# Substitutions in an antibody Fv against a bacterial DUF4160 domain-containing protein

Target, a bacterial DUF4160 domain-containing protein: MPKISEFFGIRIFMYWNDHNPPHFHAEYNDLKALISIQDGVVIEGMLPNRQLKLVLAWCEIHKSELMENWLIAEQHGEIHKIKPLQ

Starting Fv, with heavy and light chains each numbered sequentially: VH: EVQLVQSGAEVKKPGESLKISCKGSGYTYTNYFIGWVRQMPGKGLEWMGDIFLPRLRTTYSEKFKVQVTISADKSISTAYLQWSSLKASDTAMYYCARRDLNIKSPVFLAFHYWGQGTLVTVSS VL: DIVMTQTPLSLSVTPGQPASISCRSSQSLEFYNGVNLLHWYLQKPGQSPQLLIYKASNRFSGVPDRFSGSGSGTDFTLKISRVEAEDVGVYYCSQIRQKPITFGQGTKVEIK

Computed backbone of the complex, before any changes:
């Protein structure tokens, strides 16, 4: 599962599937969440409040790159890494 | 400048095999698809499938999935379209075309570069 | 599969007069933030197709400004403000929103 970013102990992964709207996966310790890119909300799972706020801010900053990565993944290309939250 | 040069015209009989080529040159960016597009005589364009050059991963239109094989040799920047047994209905012009995955490009995923075409004629 | 439907399929135009070509898709081609993944190509007689318009409304480098594209969602239009002899050929719309990549049937533009 491709890791596309990592920041503040949070790992971000993306792979395409047809069951959900465009999304990515965020992992912190043993917790996992599925984040809708366009809506900026948790679809499944959970993160602690602090980590979730960081992930949602990062998502908003990089929304266009995340959406373009989703399109690349859908078409079976190789997705790009995205700059970590600083 | 990017160029796609295809192999020459072919005249074949039904049942024969065929492999045509599309050689790319003039570029350093490696993250792209080479697609194959059929144009039957007097007809429109039909996407057959493509290959992602870095990983040699193929995707096929359902119409063509069992009829042709798409492959590539990335060491020589060449993609191939191949039939194990040609039919008269395979008579057509076949183009290769490139779609780049550079998200900074304004023509991201458009068919920007096209080969000159390979005419395949299948007749008894 | 996204079906692309062009109208008209043939167009005969007096030189210097406008031409308009419609392209409709069976599903929305809007990806995000107003971006429509719809391109227009011209295939001149005896030539490979060439890119004219990308993302519905953007002229590709070197394409004359008499060509313009518009539309969103499922309805798109290519316009030629004044048709010239060099504009003869078959015009195709194409979606790249998803695979399989699909083309309209083509619109043959001729000078009368």
């Amino acid at each position: 599962m491709p890791k596309i970013s990592e920041f503040f102990g949070i790992r971000i992964f993306m792979y395409w599937n047809d069951h959900n709207p465009p999304h990515f996966h965020a992992e912190y310790n043993d917790l996992k969440a599925l984040i809708s890119i366009q809506d900026g909300v948790v679809i499944e799972g959970m993160l602690p409040n602090r980590q979730l706020k960081l992930v949602l801010a990062w998502c908003e900053i990089h929304k266009s790159e995340l959406m373009e990565n989703w399109l690349i993944a859908e078409q079976h290309g190789e997705i790009h890494k995205i700059k970590p939250l600083q | 400048e990017v160029q796609l040069v295809q192999s020459g015209a072919e005249v074949k009989k039904p049942g024969e095999s065929l492999k045509i080529s599309c050689k790319g040159s003039g570029y350093t960016y490696t993250n792209y698809f080479i697609g194959w597009v059929r144009q039957m005589p007097g007809k429109g364009l039909e996407w057959m499938g493509d290959i992602f050059l870095p990983r040699l991963r193929t995707t096929y239109s359902e119409k063509f999935k069992v009829q042709v094989t798409i492959s590539a040799d990335k060491s020589i920047s060449t993609a191939y379209l191949q039939w194990s047994s040609l039919k008269a209905s395979d008579t057509a012009m076949y183009y290769c075309a490139r779609r780049d995955l550079n998200i900074k490009s304004p023509v991201f995923l458009a068919f920007h570069y096209w080969g000159q075409g390979t005419l395949v004629t299948v007749s008894s | 599969d996204i079906v692309m439907t062009q109208t008209p399929l043939s167009l005969s135009v007096t030189p210097g007069q406008p031409a308009s070509i419609s392209c409709r898709s069976s599903q929305s081609l809007e990806f995000y933030n107003g971006v429509n993944l719809l391109h227009w190509y011209l295939q001149k007689p005896g030539q490979s197709p060439q890119l004219l318009i990308y993302k519905a409304s953007n002229r590709f480098s070197g394409v004359p400004d008499r060509f313009s594209g518009s539309g969103s969602g499922t309805d798109f239009t290519l316009k030629i403000s004044r048709v010239e002899a060099e504009d003869v050929g078959v015009y195709y719309c194409s979606q790249i929103r998803q695979k399989p990549i699909t083309f309209g049937q083509g619109t043959k533009v001729e000078i009368k």

Every structure and effect on binding described here comes from computation, not from experiment.

1. Variant heavy L101→Y behaves in the prediction as a compromised binder. In CDR-H3, the leucine rests against target I72 and G77, while its backbone hydrogen-bonds to target H80. The candidate cannot be placed reliably, so crowding by the larger ring is only a possibility.

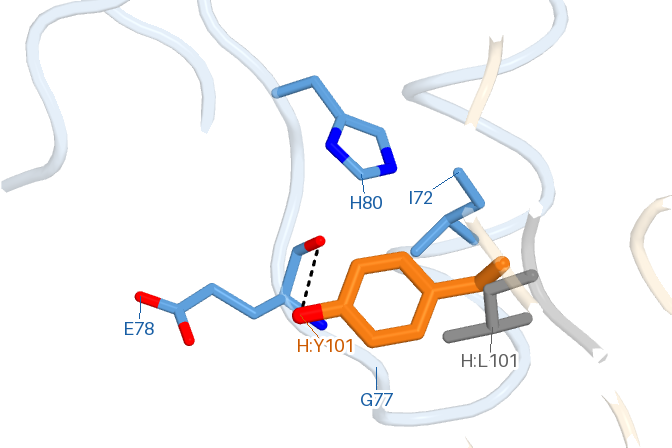
Heavy L101→Y near target I72, G77 and H80, with the old side chain gray, the new one orange and target residues blue. Throughout, dashed lines are the polar contacts of just the one model drawn; some don't hold up in repeat predictions, and the text doesn't count them.

2. On this prediction, heavy I103→H would make binding stronger. Histidine keeps this CDR-H3 position against target E68 and H80 and adds hydrogen bonds to target E68 and N69, which plausibly explains the gain. This candidate becomes the current lead.

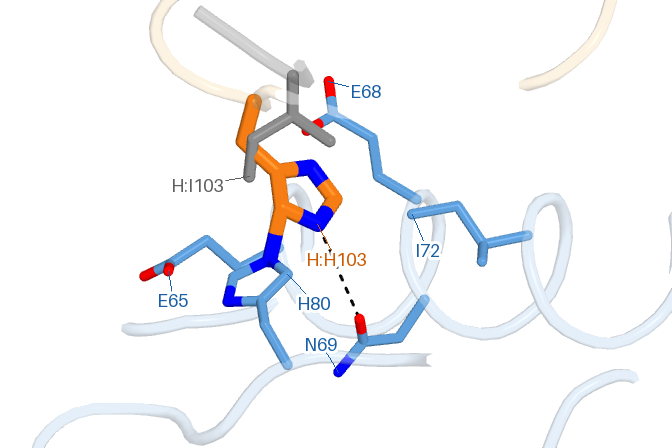
Heavy I103→H near target E68, N69 and H80.

3. The predicted consequence of heavy L101→Y, now alongside heavy H103, is weakened binding. Tyrosine retains leucine's contact with target I72 and also meets H80, but heavy N31 loses its hydrogen bond to the backbone of target E78. The extra bulk may displace a neighboring loop.

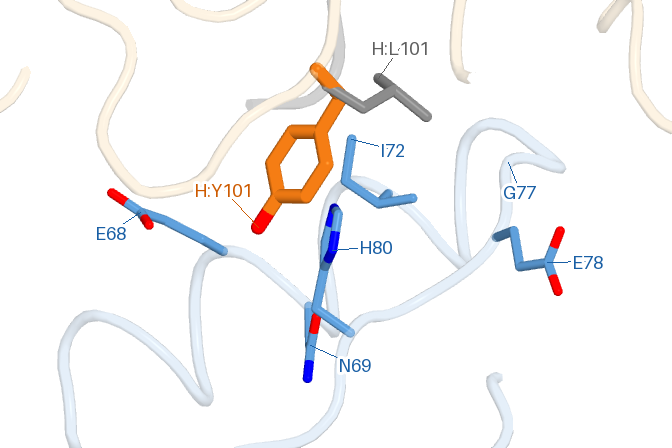
Heavy L101→Y near target I72, E78 and H80.

4. Variant light Y32→N is modelled as a poorer binder than the current lead. The CDR-L1 tyrosine lies across target Q38, S64 and M67. Asparagine keeps M67 and hydrogen-bonds to S64, but this apparently does not replace the ring's broad coverage.

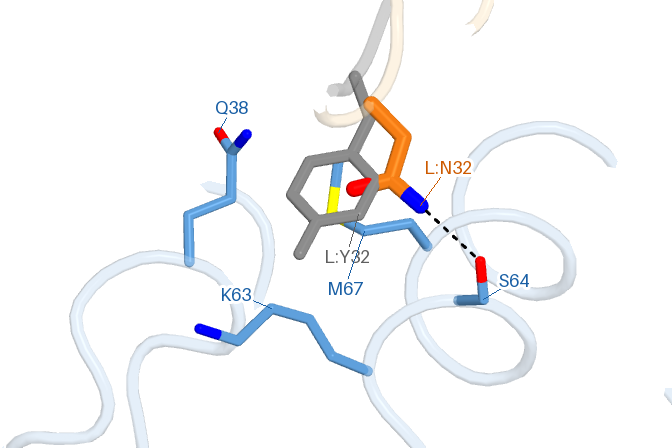
Light Y32→N near target Q38, S64 and M67.

5. By this calculation, light F31→T would make binding far weaker. In CDR-L1, phenylalanine covers target M67 and L71, a hydrophobic patch on a helix. No dependable structure emerges, but threonine is probably too small and polar for that surface.

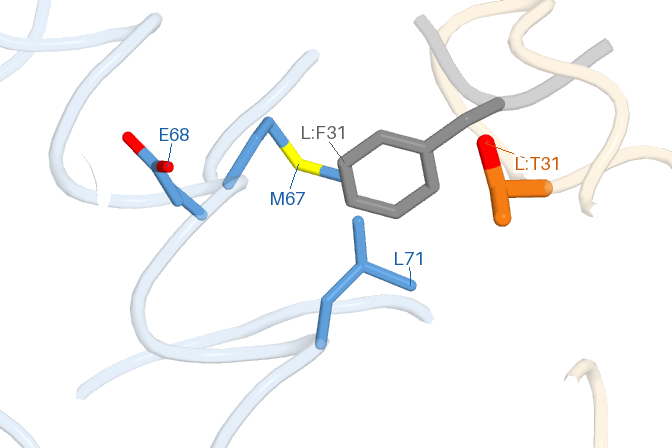
Light F31→T near target M67, E68 and L71.

6. The computed consequence of light F31→L is greatly weakened binding. Leucine offers target M67 and L71 a hydrophobic partner, yet the candidate's placement is again uncertain. Together with the threonine result, this suggests that the ring's size and flat shape matter.

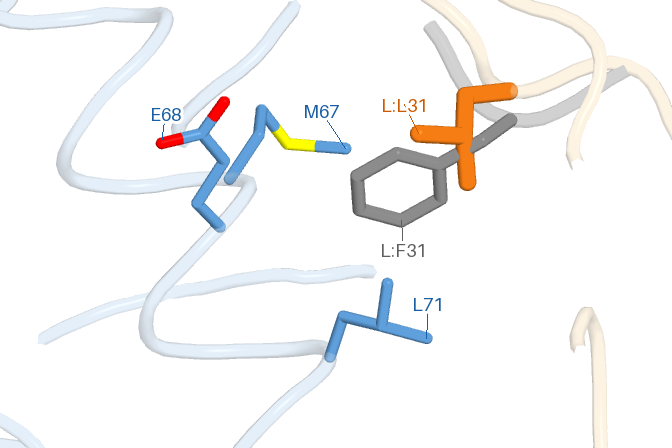
Light F31→L, laid onto the current lead's pose, near target M67 and L71.

7. Variant heavy F108→Y is predicted to be a compromised binder. The CDR-H3 phenylalanine sits against target E68 and I72, whereas tyrosine only grazes E68, and heavy H103 loses its hydrogen bond to target N69. The added hydroxyl may push the ring out of position.

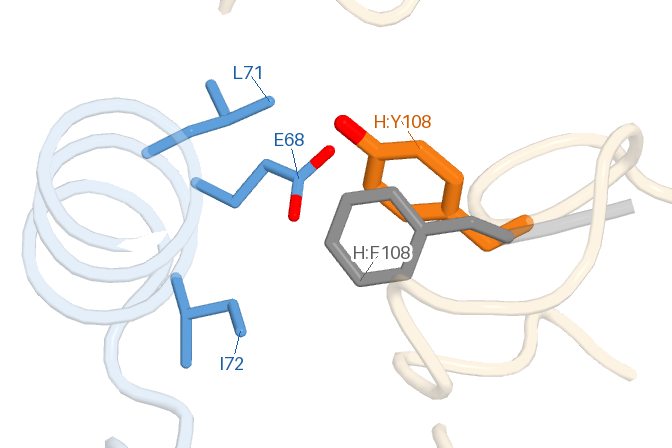
Heavy F108→Y near target E68, L71 and I72.

8. On this prediction, light R97→H would weaken binding. The CDR-L3 arginine forms a salt bridge with target E74. Histidine, shorter and mostly uncharged, merely brushes target L71, E74 and Q75, so the missing charge pair is the likely cost.

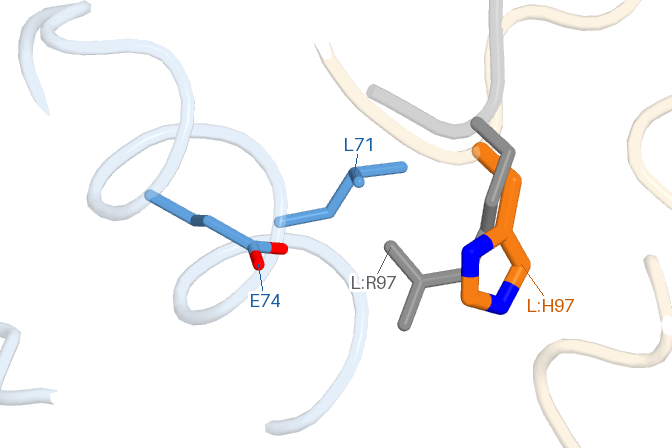
Light R97→H near target L71 and E74.

9. The expected consequence of light Y32→D is weakened binding. Aspartate keeps target M67 but gives up Q38 and S64, and heavy H103 loses its hydrogen bonds to target E68 and N69. As with asparagine, a short polar side chain seems a poor replacement for the ring.

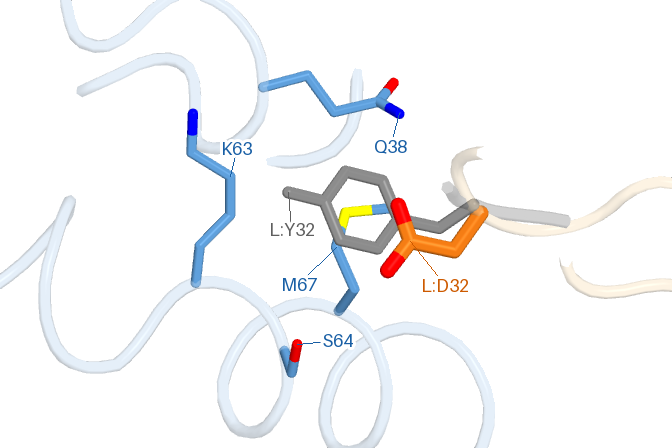
Light Y32→D near target Q38, S64 and M67.

10. Variant light R97→T behaves in the model as a weaker binder. The salt bridge to target E74 gives way to glancing contact with target L71, E74 and Q75. Like histidine, threonine presumably lacks the necessary reach and charge.

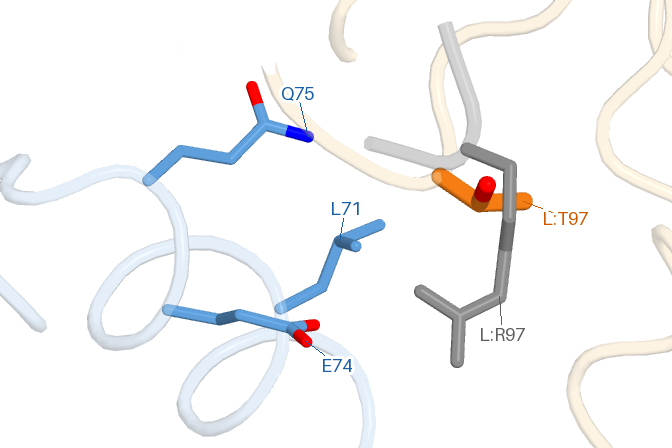
Light R97→T near target L71, E74 and Q75.

11. As computed, light R97→T with light Q98→H would make binding far weaker. The pair removes the arginine that bridges to target E74 and a glutamine that only skims target E74 and Q75. Because threonine alone costs less, histidine appears to add harm in this setting, though no reliable structure shows how.

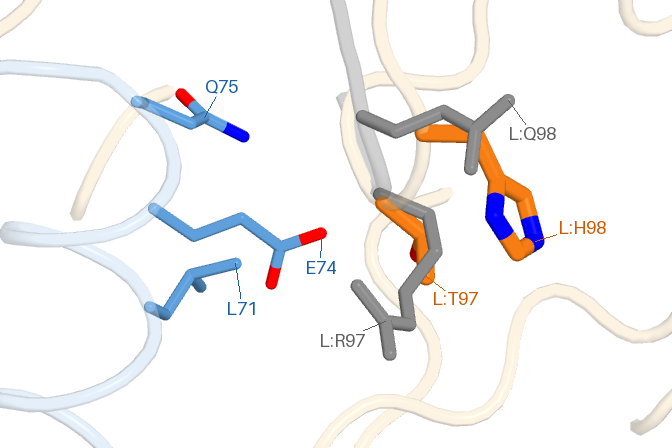
Light R97→T and Q98→H, laid onto the current lead's pose, near target E74 and Q75.

12. The predicted consequence of light K99→Q is reduced binding. The CDR-L3 lysine lies along target Q75 and hydrogen-bonds to its backbone. Glutamine stays in contact but loses the bond, perhaps because it is shorter.

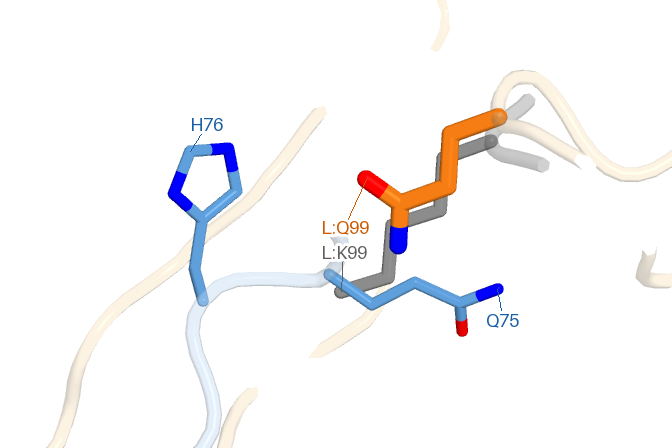
Light K99→Q near target Q75 and H76.

13. Variant light R97→N is modelled as a severely compromised binder. Asparagine cannot form the salt bridge to target E74, and the candidate has no trustworthy placement. The contacts do not explain why it fares worse than histidine or threonine.

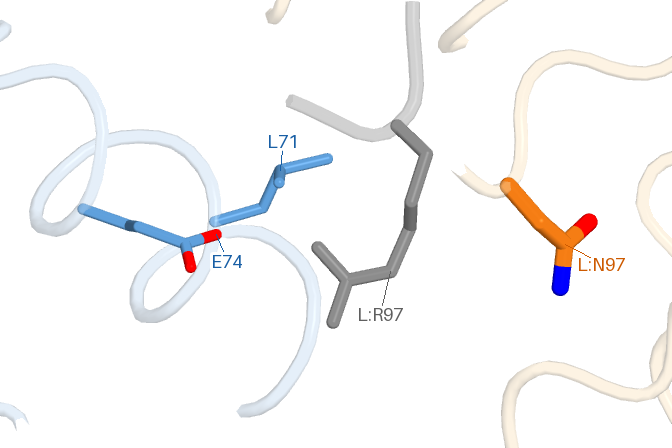
Light R97→N near target L71 and E74.

14. On this prediction, heavy F52→N would make binding stronger. The CDR-H2 phenylalanine leans on target loop residues G77 and E78; asparagine keeps G77 and hydrogen-bonds to the E78 backbone. Heavy N31 and P54 gain contact with target E78, and heavy F33 with target G77. Meanwhile, heavy R55 loses its salt bridge to target E78, and heavy R57 its hydrogen bond to the target H76 backbone. The smaller side chain may let the loops nestle closer, outweighing those losses. This candidate, which retains heavy H103, becomes the current lead.

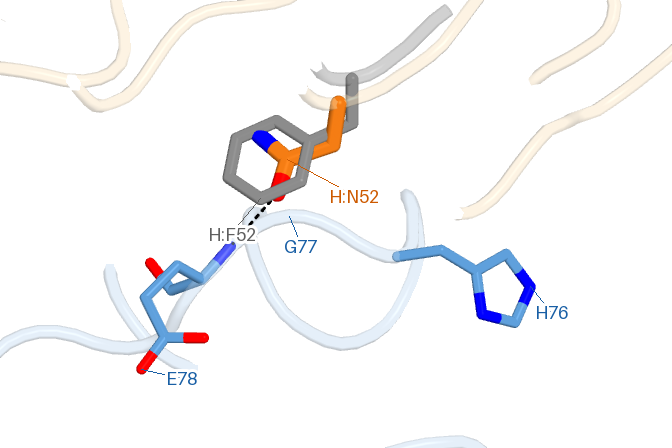
Heavy F52→N near target H76, G77 and E78.

15. The computed consequence of heavy R57→K with heavy H103→P is strengthened binding. In CDR-H2, lysine rests on target H76 as arginine does. In the current lead, heavy H103 touches target E65, E68 and H80 without its earlier hydrogen bonds; proline keeps E68 and H80. Light F31 also loses contact with target E68. These changes do not explain the gain, and neither substitution can be credited alone. Both are carried forward.

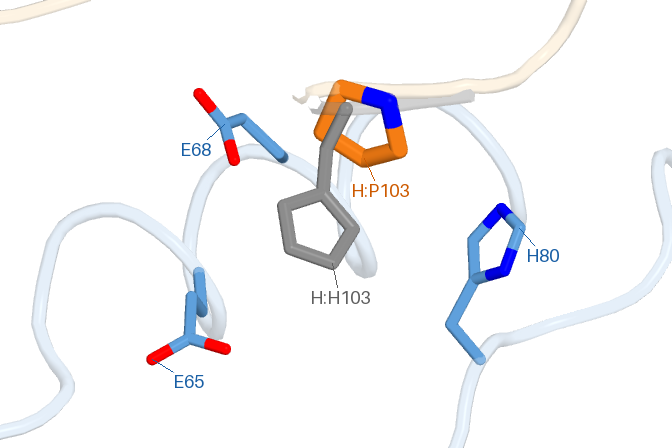
Heavy H103→P near target E65, E68 and H80.

16. Variant heavy F108→L is predicted to be a poorer binder than the current lead. Leucine keeps target E68 but no longer reaches I72, and heavy P103 loses contact with target E68. Tyrosine also gives up I72, suggesting that phenylalanine fits this spot particularly well.

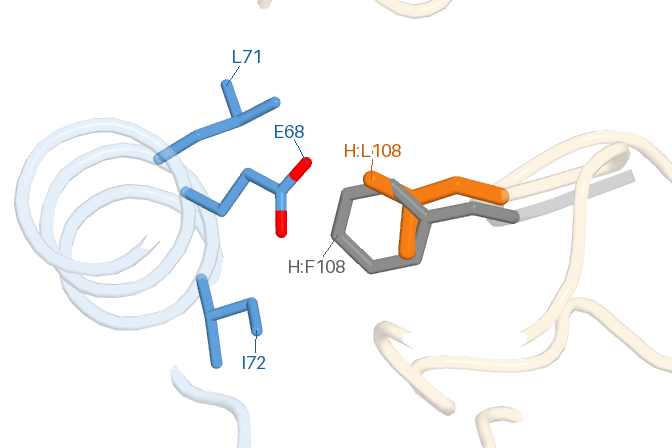
Heavy F108→L near target E68, L71 and I72.

The best design overall is candidate 15, which carries heavy F52→N, R57→K and I103→P relative to the start. It is predicted to bind far better than the starting Fv, and its modelled interface is moderately confident.

Final sequence: VH: EVQLVQSGAEVKKPGESLKISCKGSGYTYTNYFIGWVRQMPGKGLEWMGDINLPRLKTTYSEKFKVQVTISADKSISTAYLQWSSLKASDTAMYYCARRDLNPKSPVFLAFHYWGQGTLVTVSS VL: DIVMTQTPLSLSVTPGQPASISCRSSQSLEFYNGVNLLHWYLQKPGQSPQLLIYKASNRFSGVPDRFSGSGSGTDFTLKISRVEAEDVGVYYCSQIRQKPITFGQGTKVEIK

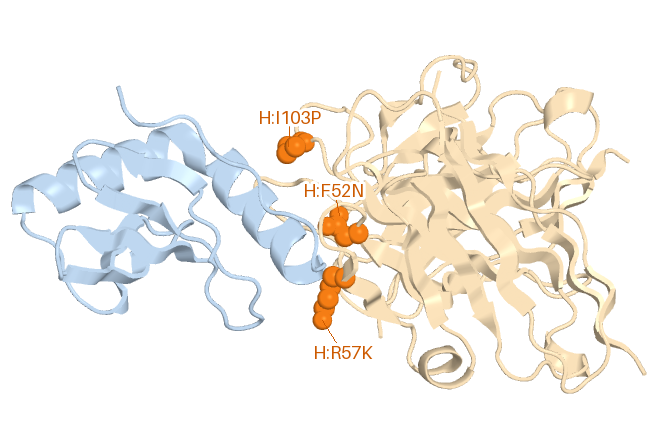
The final complex, with the target pale blue, the binder pale orange and side chains that differ from the start as orange spheres.

Along the target's helical surface from S64 to I72, the predictions favor aromatic side chains: light Y32 over S64 and M67, light F31 over M67 and L71, and heavy F108 over E68 and I72. Heavy L101 adds hydrophobic contact with target I72, while heavy L109 and light L37, both untested, cover target L71. Nearby, long basic side chains are preferred, with light R97 pairing with target E74 and light K99 reaching the backbone of target Q75.

At the target loop from H76 to H80, the predictions favor a small polar residue, asparagine, at heavy 52, together with the combination of lysine at heavy 57 and proline at heavy 103. They disfavor shrinking the aromatic residues on the helix, placing tyrosine at heavy 101 or 108, and exchanging the CDR-L3 positive charges for shorter, neutral side chains.